Engineer: The target is small ubiquitin-related modifier, or SUMO, which cells attach to other proteins to regulate them. Its sequence is: MAEEKPKEGVKTENDHINLKVAGQDGSVVQFKINRHTPLSKLMKAYCERQGLSMRQIRFRFDGQPINETDTPAQLATEDDDTIVVFQQQT

The starting antibody Fv is: VH: QVQLVQSGAEVKKPGASVKVSCKGSGYTFTNYYMHWVRQAPGQRLEWIGEILPIVAEPKYNQKFKGRVTLTVDISASTAYMELSSLRSEDTAVYYCARNNSPVDKISGLAIWGQGTLVTVSS VL: DVVMTQSPLSLPVTPGEPASISCRSSQSLLDARGRQSLNWYLQKPGQSPQLLIYGASNRASGVPDRFSGSGSGTDFTLKISRVEAEDVGVYYCMQHIRSSATFGQGTKVEIK

What is the site like?

Analyst: It spans a strand surface, including target K20, A22, V28, T82, V84 and F86, and nearby loops carrying the acidic D62, E78 and D81. All structures and outcomes here are model predictions, so experiments might show otherwise. Binder residues carry VH or VL, unprefixed residues are the target's, and numbering is sequential along each chain. The template is the best design so far.

Engineer: How do VH P102S and VH D104N affect recognition of the target?

Analyst: Predicted recognition suffers. In CDR-H3, VH P102 grazes G63, while VH D104 rests against D62 and G63. The variant has no reliable pose. Losing proline's rigidity or aspartate's charge may unsettle the loop, but this step cannot separate the two.

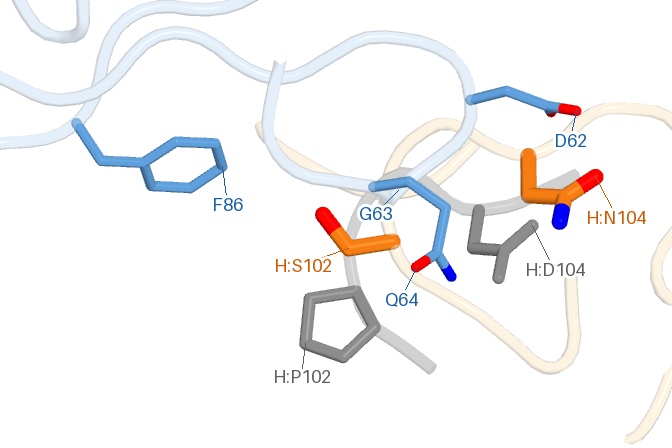
VH P102S and VH D104N near target D62, G63, Q64 and F86, with old side chains gray, new ones orange and target residues blue. Here and below, any dashes link polar atoms that lie close in one sampled model; the text goes by what most predictions agree on, which may be fewer bonds.

Engineer: Is binding preserved, improved or reduced following VH I54L and VH E57D?

Analyst: Greatly improved, in the prediction, and both CDR-H2 changes enter the template. VH I54 lies against Q24 and G26, whereas leucine reaches A22, G23, Q24 and V84. VH D57 keeps the salt bridge to K20 on a shorter side chain. Better nonpolar fit and a less flexible charge pair could each contribute.

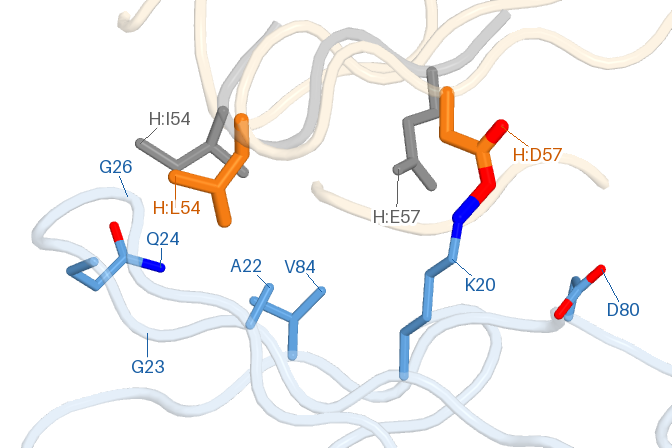
VH I54L and VH E57D with target K20, A22, G23, Q24, G26 and V84.

Engineer: Would a variant with VL R35E and VL R98G lose its grip?

Analyst: Yes, its modelled grip loosens sharply. VL R35 in CDR-L1 hydrogen-bonds to the D62 backbone, and VL R98 in CDR-L3 forms salt bridges with D62 and D81. The variant cannot be placed with confidence. Reversing one positive charge and deleting another probably suits these acidic loops poorly.

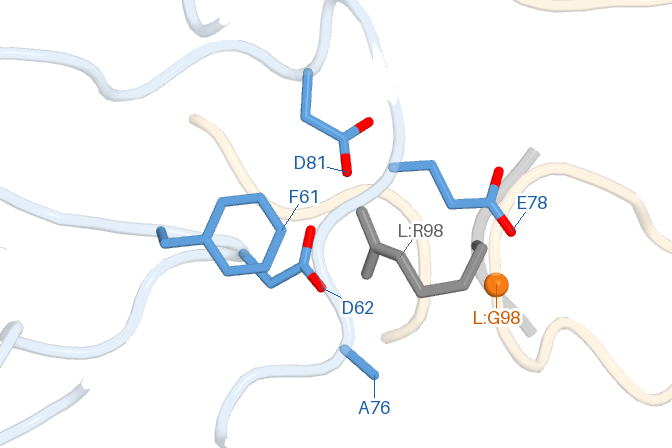
VL R98G laid onto the template's pose, near target F61, D62, A76, E78 and D81.

Engineer: Is VH L54N a stronger or weaker binder than the template?

Analyst: Much weaker, by prediction. Leucine fits against A22, G23, Q24 and V84, and with asparagine no dependable pose emerges. The two are similar in size, so the likely problem is a polar amide on a largely nonpolar patch.

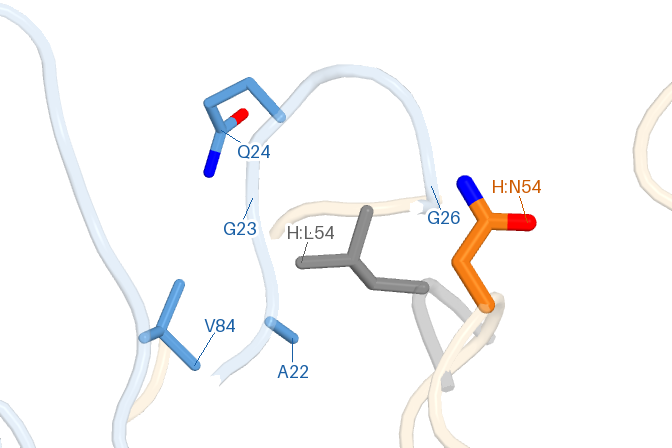
VH L54N laid onto the template's pose, near target A22, G23, Q24, G26 and V84.

Engineer: Can I order VH P53T with VH V103Y without worrying about losing binding?

Analyst: Yes, binding is expected to improve, and both changes carry forward. In CDR-H3, tyrosine keeps valine's backbone hydrogen bond to G63 and its packing against V84 and F86, and adds a hydrogen bond to Q24. VH position 53 makes no lasting contact either way, but its neighbours shift: VH L52 gains T82, VH V55 gains G26 and V28, and VH L54 leaves A22 and G23. Either change could be responsible.

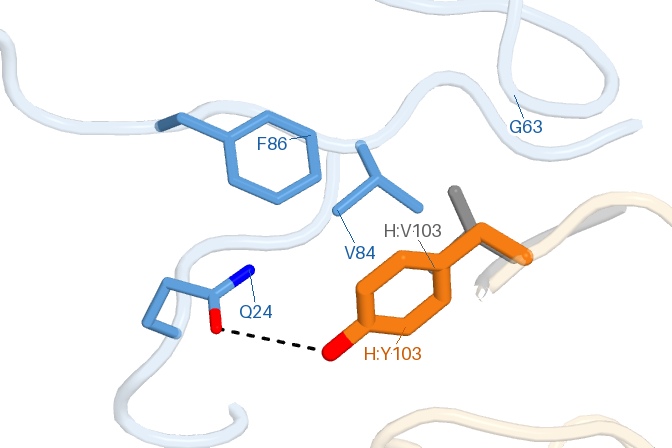
VH V103Y with target Q24, G63, V84 and F86.

Engineer: Does VH Y103N compromise binding relative to that template?

Analyst: Yes, predicted binding is badly compromised. Asparagine retains the G63 backbone bond and touches F86, but loses Q24 and V84. Elsewhere, VL R35 loses its bond to D62, and a new salt bridge from VH K59 to D81 does not compensate. Tyrosine's reach and broad ring appear to matter.

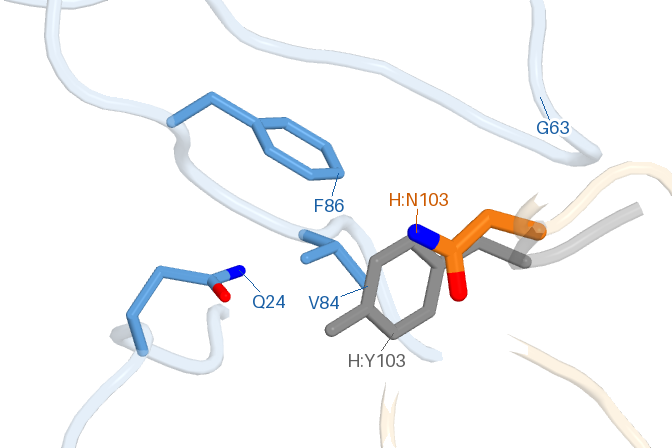
VH Y103N with target Q24, G63, V84 and F86.

Engineer: Could you help me understand what VH V55I does to recognition?

Analyst: Computed recognition improves, so this becomes the template. Isoleucine keeps valine's contacts with A22, G26 and V28 and also reaches T82. VH L54 gains G26, although VH D57 gives up a hydrogen bond to T82. The extra carbon plausibly fills space against the strands.

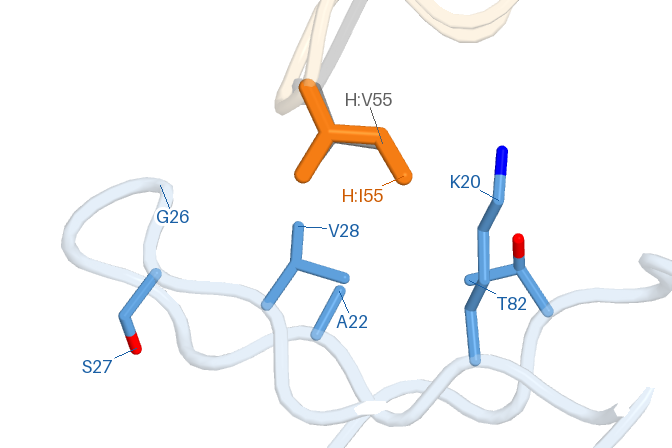
VH V55I with target A22, G26, V28 and T82.

Engineer: With VH L52T and VL R35L, is binding preserved, improved or reduced?

Analyst: Greatly reduced, as modelled. The shorter threonine loses the contact VH L52 makes with T82. VL L35 still meets Q64, but its side chain cannot donate arginine's hydrogen bond to the D62 backbone. VH Y103 also loses Q24 and F86, so the damage may be spread across both chains.

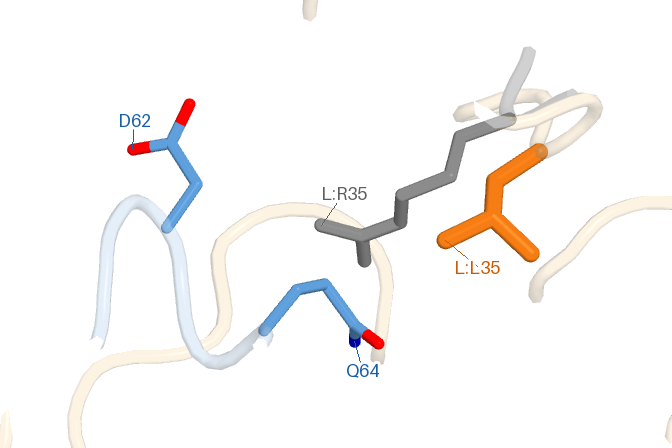
VL R35L with target D62 and Q64.

Engineer: If VH L52Y were made, would it lose grip?

Analyst: Yes, its grip is predicted to loosen. Tyrosine keeps leucine's contact with T82 and adds V84, so the contacts do not explain the drop. The ring may be an awkward fit in this part of CDR-H2.

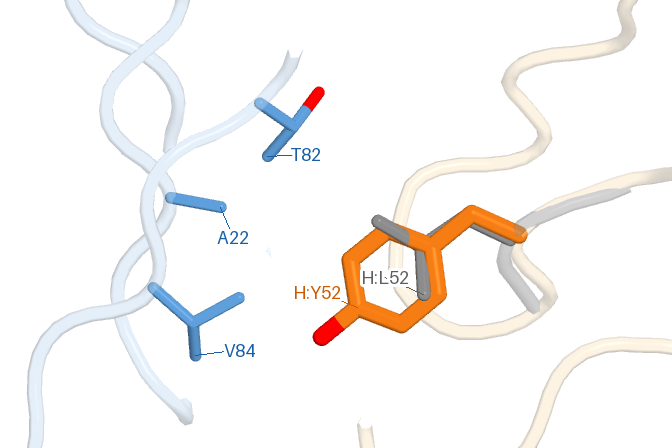
VH L52Y with target A22, T82 and V84.

Engineer: Do VH I55N and VL A32Q make a stronger or weaker binder?

Analyst: Weaker, the prediction says. VH N55 stays against V28 and hydrogen-bonds to T82, but gives up A22 and G26. In CDR-L1, VL Q32 settles against Q74, which alanine only brushes. Lost nonpolar coverage may outweigh these additions, though neither change is tested alone.

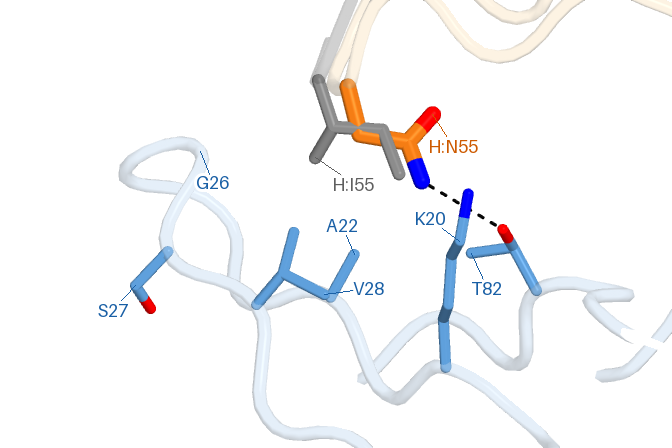
VH I55N with target A22, G26, V28 and T82.

Engineer: Can I safely order VH I55D with VH Y103H?

Analyst: No, expected binding drops steeply. VH D55 trades isoleucine's packing for a salt bridge to K20 and a hydrogen bond to T82. VH H103 holds G63, V84 and F86 but loses the Q24 bond. Stripping water from a carboxylate is costly, which may explain why the new bonds fail to cover the losses.

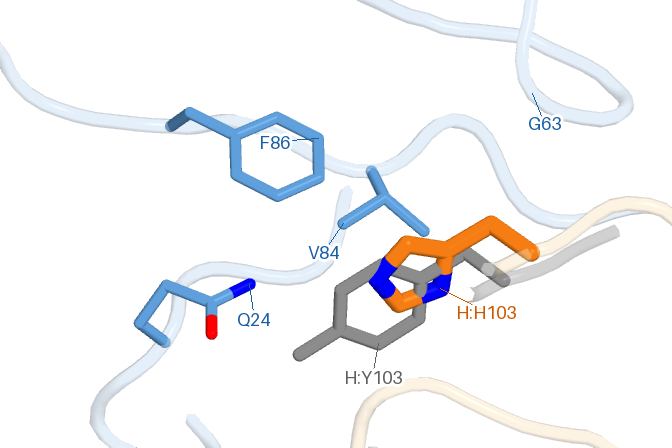
VH Y103H with target Q24, G63, V84 and F86.

Engineer: Do VH Y103P and VH D104N compromise binding?

Analyst: Yes, severely, in the model. Proline only skims D62 and G63, abandoning tyrosine's contacts with Q24, V84 and F86. The G63 backbone bond goes too, perhaps because proline lacks an amide hydrogen and constrains the loop. VH N104 lies against D62 as aspartate does, which makes proline the likelier cause without clearing asparagine.

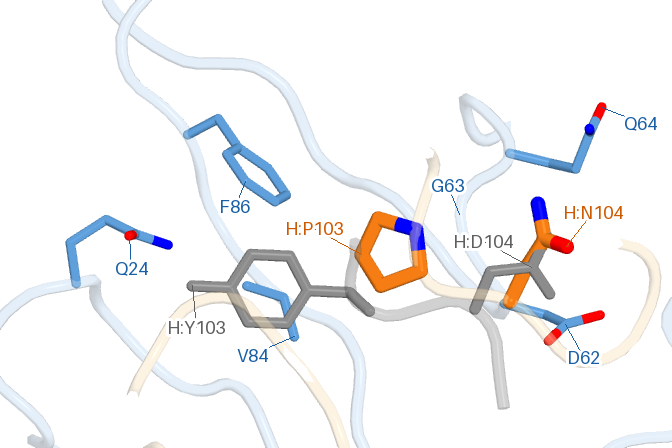
VH Y103P and VH D104N with target Q24, D62, G63, V84 and F86.

Engineer: What happens to recognition with VH I55E and VH Y103F?

Analyst: Predicted recognition suffers greatly. VH E55 pairs with K20 and bonds to T82, but leaves A22, G26 and V28. Phenylalanine preserves tyrosine's packing and backbone bond, yet has no hydroxyl for Q24. As with aspartate and histidine, an acid at VH position 55 coincides with losing that bond, so their costs remain entangled.

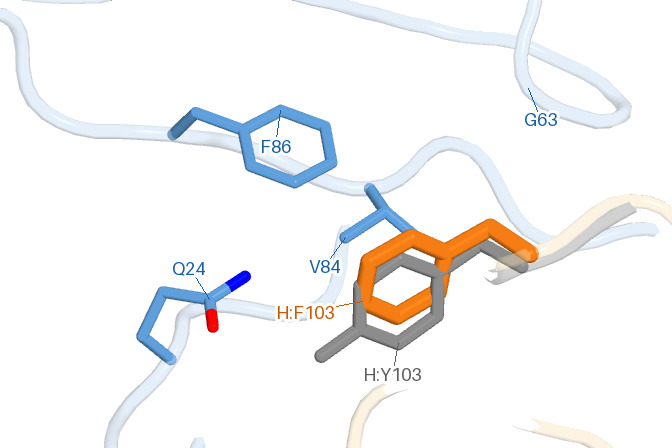
VH Y103F with target Q24, G63, V84 and F86.

Engineer: Is binding preserved, improved or reduced after VH I55R?

Analyst: Computed binding is much reduced. Arginine still touches A22 and V28 and hydrogen-bonds to T82, but brings positive charge close to K20. VH D57 loses its salt bridge to that lysine, and VH L54 comes off Q24 and G26. Repulsion and bulk probably disturb CDR-H2 together.

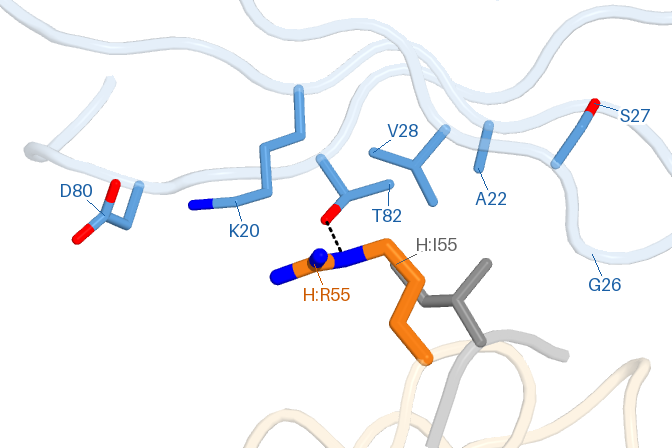
VH I55R with target K20, A22, G26, V28 and T82.

Engineer: Would VH K105R with VL S99K loosen the grip?

Analyst: No, the modelled grip stays about the same, and the template stands. In CDR-H3, VH R105 forms a salt bridge with D62, which lysine hardly reaches. VL K99 replaces serine's hydrogen bond to E78 with a salt bridge. However, VL R98 loses F61 and its own bridge to D62, and VH K59 loses a bond to the D80 backbone, so gains and losses may cancel.

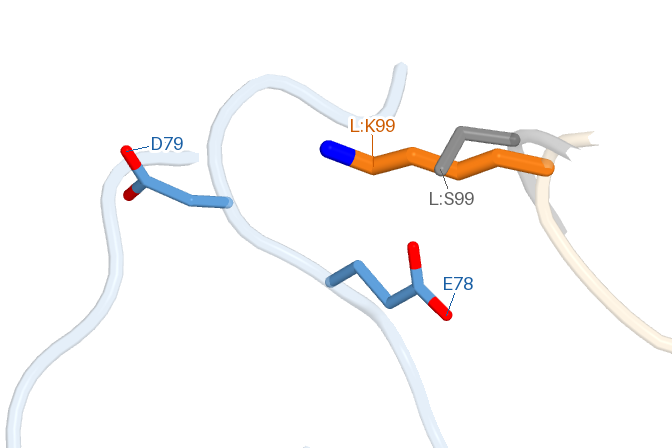
VL S99K with target E78 and D79.

Engineer: Is the variant with VH Y103S and VL R98N stronger or weaker?

Analyst: Far weaker, by prediction. Of tyrosine's contacts, serine keeps only the G63 backbone bond. VL N98 just grazes E78, losing arginine's packing against F61 and its bridges to D62 and D81. Both replacements seem too short, and asparagine also lacks the complementary charge.

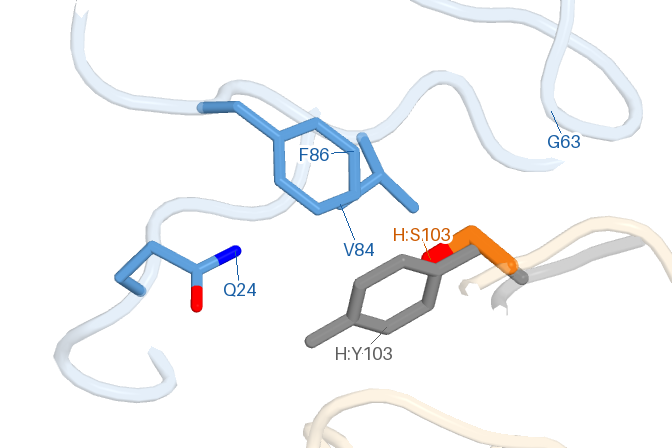
VH Y103S with target Q24, G63, V84 and F86.

Engineer: Could I order VH L54D with VL S99N and count on keeping binding?

Analyst: No, binding is expected to fall sharply. VH D54 exchanges leucine's packing against Q24 and G26 for a hydrogen bond to the G26 backbone, and VH Y103 loses its Q24 bond. VL N99 keeps a bond to E78 and adds one to D81. Given the result for VH L54N alone, losing leucine is the more plausible cause.

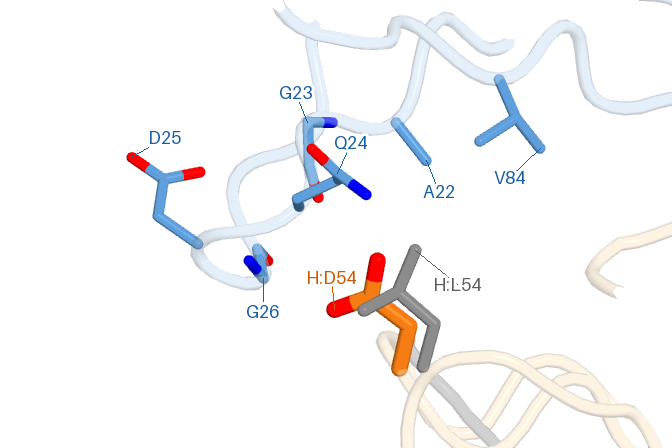
VH L54D with target A22, G23, Q24, D25, G26 and V84.

Engineer: Do VH N100R and VL S99K compromise binding relative to the template?

Analyst: No, predicted binding roughly matches it, and neither change is kept. VH position 100 in CDR-H3 has no persistent target contact with either side chain. VL K99 rests against E78 in place of serine's hydrogen bond, here without a salt bridge. Extra positive charge alone seems to offer little.

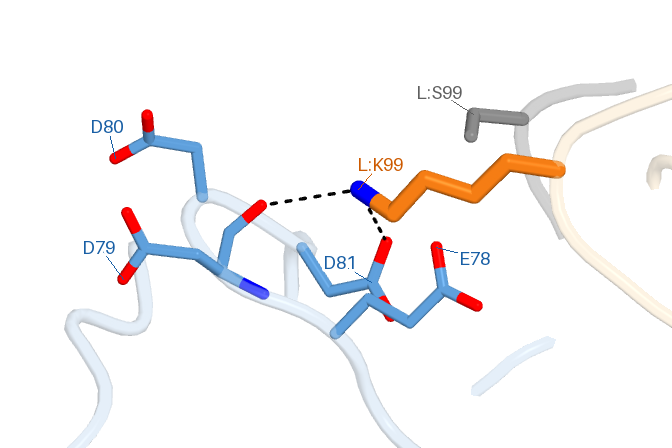
VL S99K with target E78, D79, D80 and D81.

Engineer: Which design comes out best overall?

Analyst: The one carrying P53T, I54L, V55I, E57D and V103Y, all in VH. It is predicted to bind far better than the start, with a confidently modelled interface. Its sequence is: VH: QVQLVQSGAEVKKPGASVKVSCKGSGYTFTNYYMHWVRQAPGQRLEWIGEILTLIADPKYNQKFKGRVTLTVDISASTAYMELSSLRSEDTAVYYCARNNSPYDKISGLAIWGQGTLVTVSS VL: DVVMTQSPLSLPVTPGEPASISCRSSQSLLDARGRQSLNWYLQKPGQSPQLLIYGASNRASGVPDRFSGSGSGTDFTLKISRVEAEDVGVYYCMQHIRSSATFGQGTKVEIK

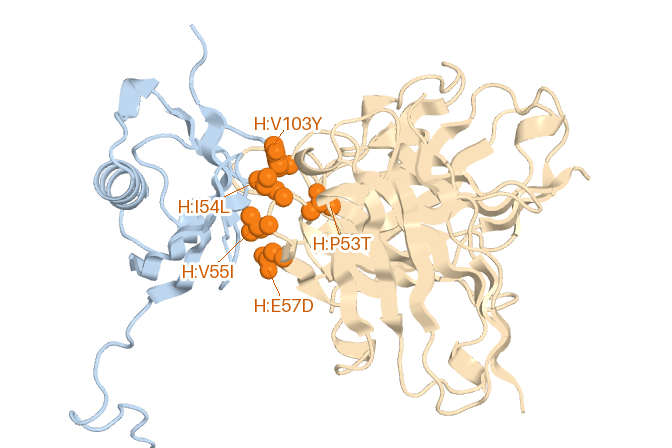
The whole final complex, with the target pale blue, the binder pale orange and side chains that differ from the start as orange spheres.

Engineer: What does this target want from a binder?

Analyst: Against the strands and their adjoining turn, the predictions favor aliphatic side chains: VH L52 on T82, VH L54 on Q24 and G26, and VH I55 across A22, G26, V28 and T82. Beside them, the acidic VH D57 pairs with K20. At VH position 103 they favor tyrosine, which covers V84 and F86 while bonding to Q24 and, through its backbone, G63.

At the acidic loops, they favor keeping VL R35 on the D62 backbone and VL R98 between D62 and D81, though that evidence comes from paired changes. VL R33 also bonds to the loop backbone but is untested, and VL position 99 appears to accept serine or lysine beside E78.

They argue against polar or charged residues at VH positions 54 and 55, small polar residues or proline at VH position 103, and tyrosine at VH position 52. A new hydrogen bond or salt bridge is generally a poor trade in these models when it costs nonpolar packing on the strands.